# Variants of a minibinder against the RGS14 RBD domain

The target is the RBD domain of mouse Regulator of G-protein signaling 14 (RGS14).

Target sequence: KYCCVYLPDGTASLALARPGLTIRDMLAGICEKRGLSLPDIKVYLVGNEQKALVLDQDCTVLADQEVRLENR

Starting binder sequence: PSPAMRRAMRRARRGLRIFRRLVQRMRRILEAGVRNRREARRFIRRTKRFGRNLFRFIFAKGIDAESIANEFNTLSREVHSNASQINALMQ

Every structure and outcome described here is a model's prediction, not an experimental result.

1. The first candidate is K48->R/F59->V/R77->D. On binder helix 2, K48 hydrogen-bonds to the backbone of target D9 and rests on T11, while F59 lies against target C4, D64 and E66. On helix 3, R77 sits against the similarly charged target K33. Relative to the starting design, predicted binding improves, and this becomes the current lead. R48 keeps only the hydrogen bond, V59 touches only target C4, and D77 forms salt bridges with target K33 and R34. Turning repulsion into attraction is a plausible source of the gain, although no mutation is tested alone.

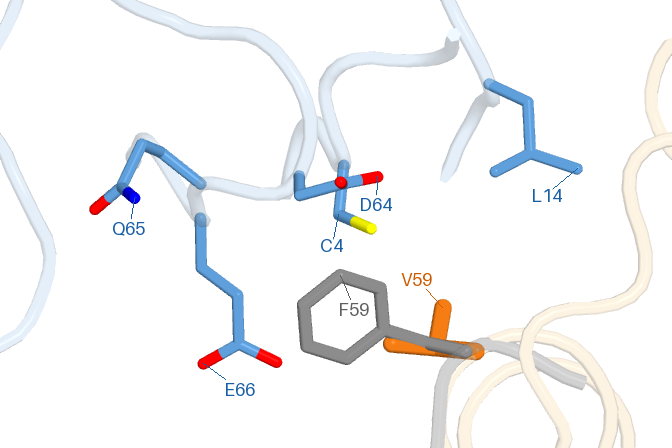
F59->V beside target C4, D64 and E66, with the old side chain in gray, the new one in orange and target residues in blue. Only one of the repeated predictions is pictured each time, with dashes for its possible hydrogen bonds; the text follows the consensus of the predictions, so the two can differ.

2. N73->T/D77->W alters helix 3, where N73 touches target S13 and L14 and hydrogen-bonds to the L14 backbone, and D77 pairs with target K33 and R34. If these mutations are made, binding is predicted to be far poorer, so the lead stands. The binder can no longer be placed reliably, leaving no new contacts to interpret. Threonine may be too short to reach the backbone, and tryptophan cannot form salt bridges; either could contribute.

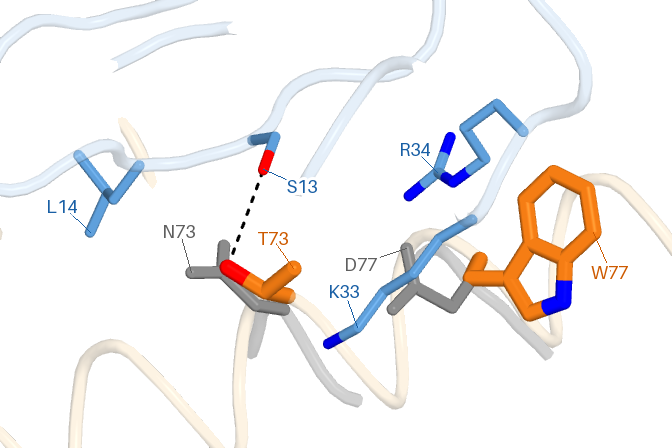
N73->T/D77->W with target S13, L14, K33 and R34.

3. D64->Y changes a binder loop residue that leans on target Y2. The variant shows no real gain or loss in predicted binding and is not carried forward. The tyrosine also rests on Y2, while binder A69 and N73 lose touch with target L14. An aromatic ring here seems to offer no net advantage.

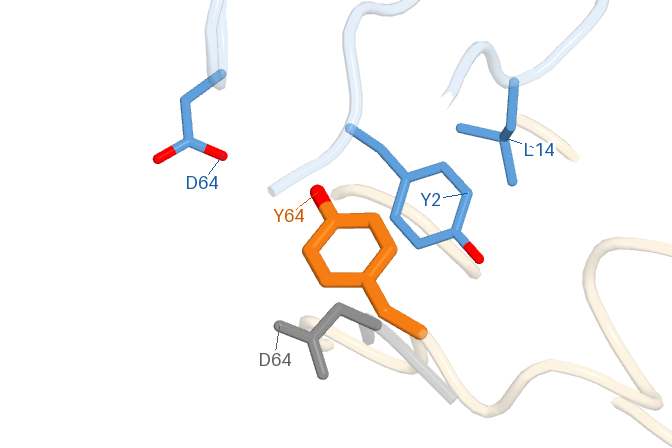
Binder D64->Y with target Y2, L14 and D64.

4. E66->I/D77->Y replaces binder E66, which only grazes target Y2, and the aspartate paired with target K33 and R34. In this mutant, predicted binding is greatly diminished, and the lead is unchanged. I66 remains marginal, while Y77 lies against K33 without the salt bridges. Binder R52 also loses its hydrogen bond to the backbone of target G10. Lost charge pairing is the likeliest explanation, though a cost from I66 cannot be excluded.

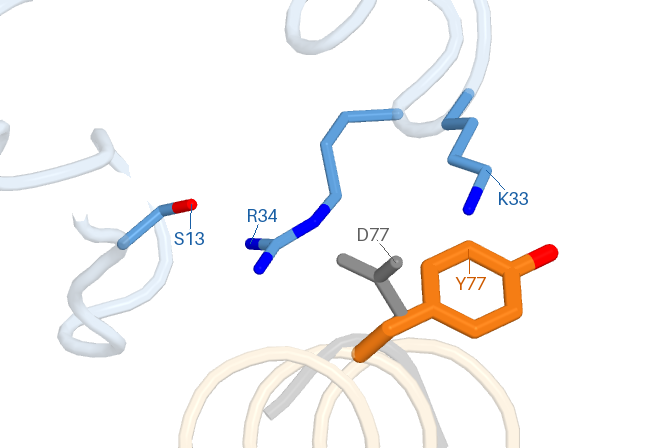
D77->Y with target S13, K33 and R34.

5. R48->K/D64->E restores the starting lysine and lengthens the acidic loop residue. In the current lead, R48 hydrogen-bonds to the backbone of target D9, and binder D64 touches target Y2. Against that lead, computed binding improves, and both mutations are kept. K48 retains the hydrogen bond and regains contact with target T11. E64 stays on Y2, although it approaches the like charge of target D64. A closer fit at T11 or the longer reach of glutamate may help, but their effects are not separated.

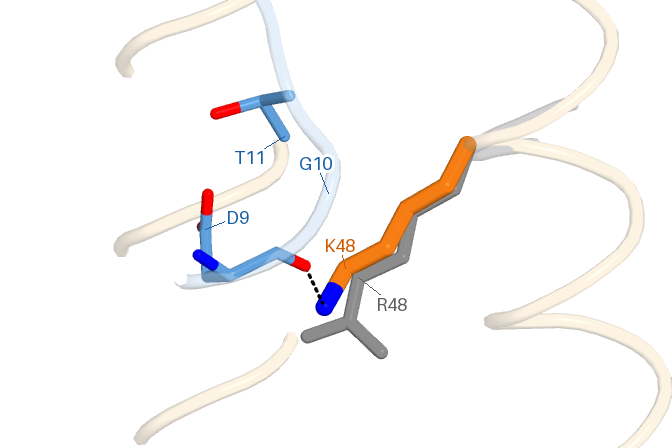
R48->K with target D9, G10 and T11.

6. A69->I enlarges a helix 3 residue that touches target Y2. With this mutation, binding is expected to be slightly better, and the candidate becomes the lead. I69 reaches both Y2 and L14 of the target, while binder N73 gives up its packing against L14. The larger hydrophobic side chain probably covers this surface more fully.

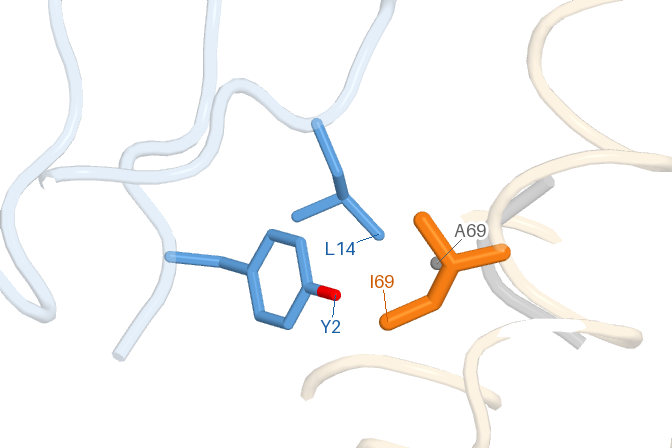
A69->I with target Y2 and L14.

7. F43->A removes an aromatic ring from helix 2, at a position with no lasting target contact. The variant is predicted to bind slightly better and is kept. A43 makes no steady contact either, so the interface contacts do not explain the small gain.

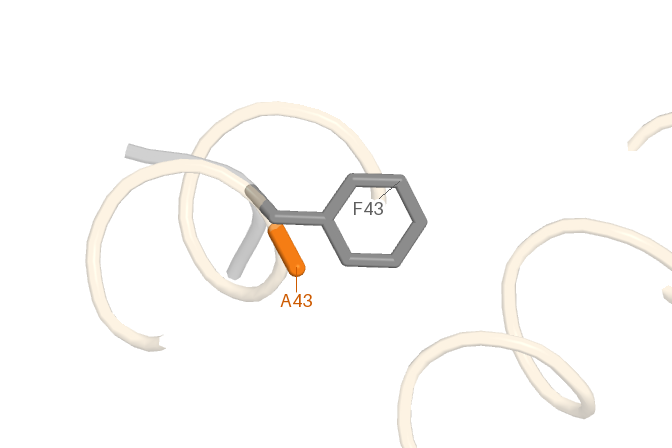
F43->A, with no target residue near enough to be drawn.

8. A60->R puts a long, charged side chain at another helix 2 position that does not consistently meet the target. The mutant's predicted binding is essentially preserved, and the lead keeps A60. The arginine finds no stable partner on the target, which is consistent with its lack of effect.

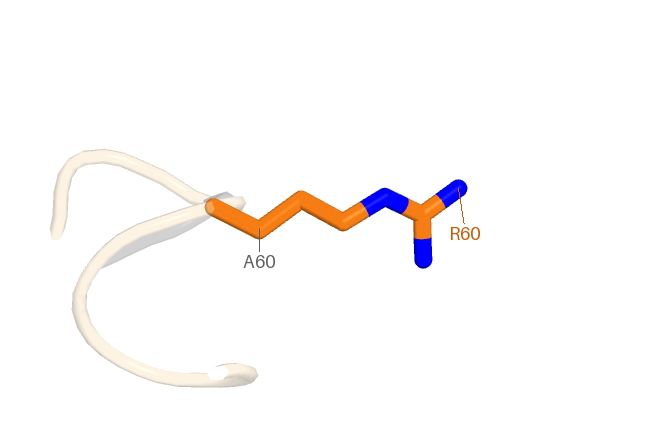
A60->R, with no target residue within drawing range.

9. V79->Q replaces a helix 3 valine that rests on target T11. Relative to the current lead, modelled binding deteriorates, and valine stays. Q79 still touches T11, but packing is lost between binder N73 and target S13, and between binder H80 and target D9. New bonds from binder R56 to target Y6 and E66 evidently do not compensate. A compact nonpolar side chain may suit the threonine's methyl group better than a flexible amide does.

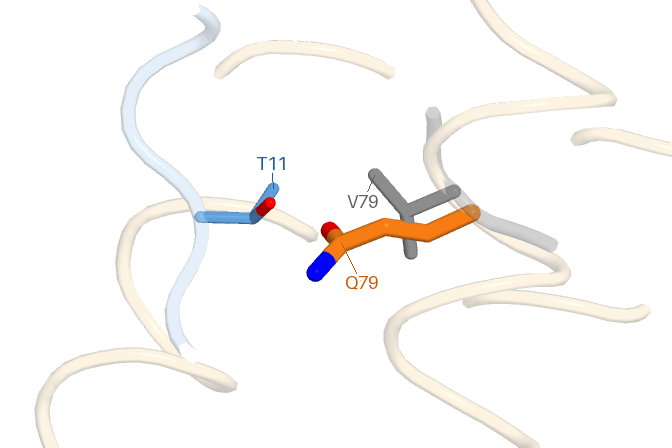
V79->Q with target T11.

10. N73->S/S76->Q alters polar residues along helix 3. N73 touches target S13 and hydrogen-bonds to the L14 backbone, while S76 hydrogen-bonds to the backbone of target A12 and to target R34. If both mutations are made, binding is predicted to be far poorer, and neither is kept. No dependable bound arrangement emerges. Shortening one side chain and lengthening the other may spoil the spacing these hydrogen bonds require, but the blame cannot be divided.

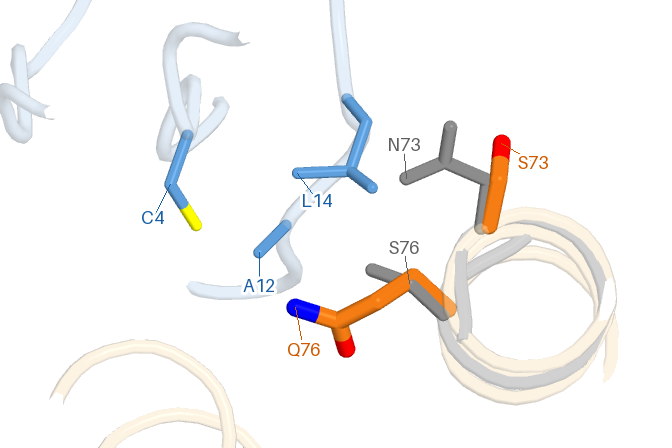
N73->S/S76->Q, with the old binder laid onto the new pose and target C4, A12 and L14 drawn.

11. The next candidate is R52->L/E64->L/S76->W. Binder R52 lies on target Y6, hydrogen-bonds to the G10 backbone and sits near the like charge of target R68. Binder E64 touches target Y2, and S76 bonds to target A12 and R34. The variant is predicted to bind far worse and is dropped. Its position on the target is too uncertain to assign contacts. Tryptophan may not fit where serine approaches the target so closely, though either leucine could also do harm.

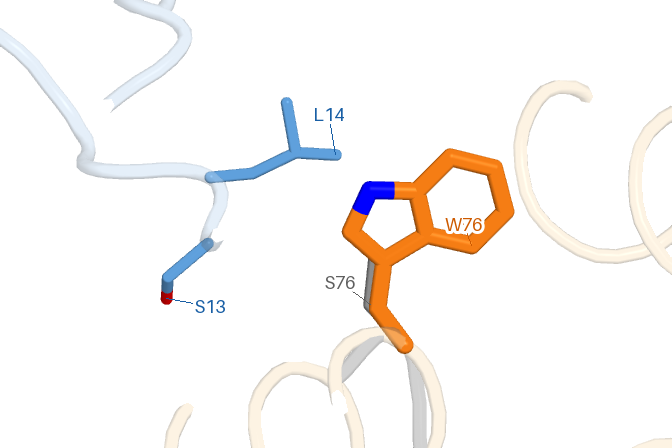
S76->W, with the old binder laid onto the new pose and target S13 and L14 drawn.

12. F55->A trims a helix 2 residue whose ring spreads across target C4, Y6, A12, S13 and L14. In this mutant, predicted binding is enhanced, and it becomes the current lead. A55 only brushes target C4, A12 and L14, but binder R56 now hydrogen-bonds to target Y6 and lies against target E66, and binder K48 reaches target G10. The ring may have been crowding the interface, so that its removal lets neighboring residues settle. A side chain with extensive contacts is not necessarily a helpful one.

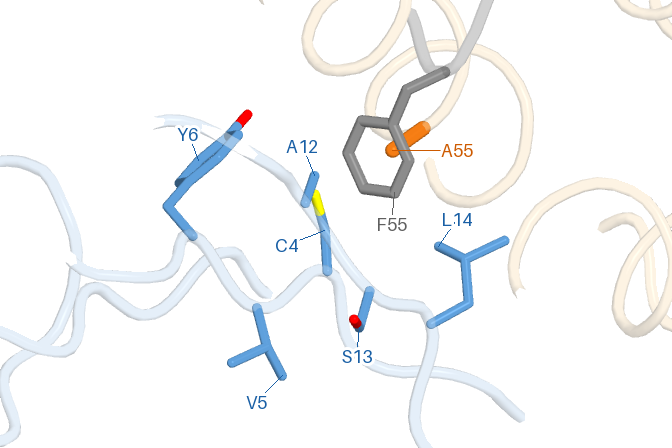
F55->A with target C4, Y6, A12, S13 and L14.

13. A55->M/I63->Y/V79->N changes that alanine, a binder loop residue that grazes target Y2, and the valine on target T11. Compared with the current lead, predicted binding deteriorates sharply, and the candidate is set aside. M55 presses on target C4, Y6, A12 and L14, Y63 stays marginal, and N79 scarcely reaches T11. Binder R56 loses its salt bridge to target E66, and V59 loses contact with target Y2 and D64 while gaining L14. Renewed bulk at 55 and an amide at 79 are both plausible costs, given the earlier single mutations, but neither is isolated here.

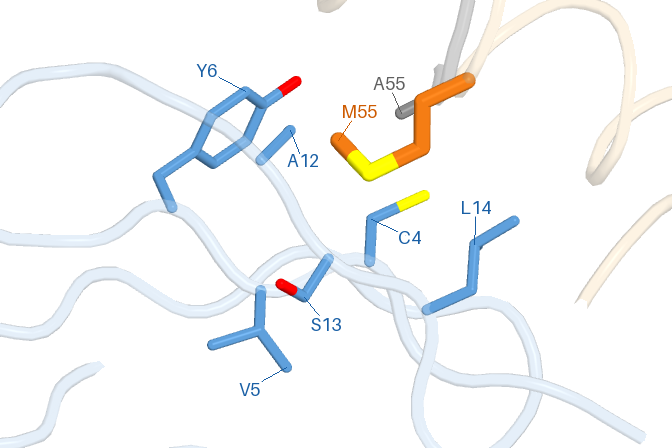
A55->M with target C4, Y6, A12 and L14.

14. K48->L replaces the lysine that hydrogen-bonds to the backbone of target D9 and lies along D9, G10 and T11. If this mutation is made, binding is expected to be comparable, and the lead keeps K48. Leucine loses the hydrogen bond but still touches G10 and T11, suggesting that nonpolar contact serves about as well here without the charge.

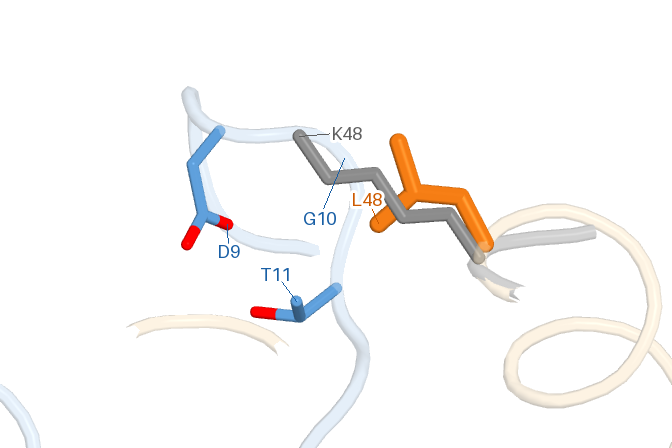
K48->L with target D9, G10 and T11.

The best design overall is candidate 12, which is predicted to bind far better than the starting binder and differs from it by F43->A/F55->A/F59->V/D64->E/A69->I/R77->D.

Final binder sequence: PSPAMRRAMRRARRGLRIFRRLVQRMRRILEAGVRNRREARRAIRRTKRFGRNLARFIVAKGIEAESIINEFNTLSDEVHSNASQINALMQ

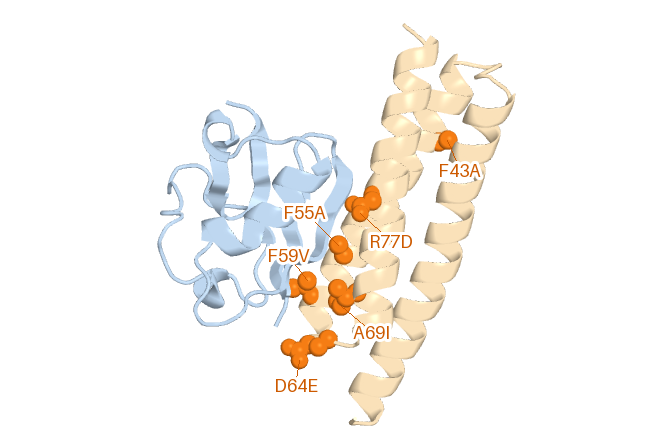
The whole final complex, with the target in pale blue, the binder in pale orange and side chains that differ from the start as orange spheres.

Against this target, the predictions favor a binder that combines hydrogen bonds to exposed backbone with a negative charge beside target K33 and R34. On binder helix 3, D77 supplies that charge, N73 and the small S76 bond to the backbone of target L14 and A12, and H80 bonds to target D9. Every candidate that replaces N73, S76 or D77 fares far worse, although each carries more than one mutation. Around these residues, the predictions prefer branched nonpolar side chains: isoleucine at 69 against target Y2 and L14, and valine at 79 against target T11. Binder F72, never varied, covers target A12 and L14.

On helix 2, the favored design has a small residue at 55, with R52 and R56 engaging target Y6, G10 and E66, and with I58 and V59 providing nonpolar contact. Position 48 accepts lysine or leucine. In the following loop, binder E64 meets target K1 and Y2, though neither its benefit nor that of V59 is isolated. The predictions argue against bulk at binder positions 55 and 76, a shortened side chain at 73, a positive or aromatic residue at 77, and a polar amide at 79.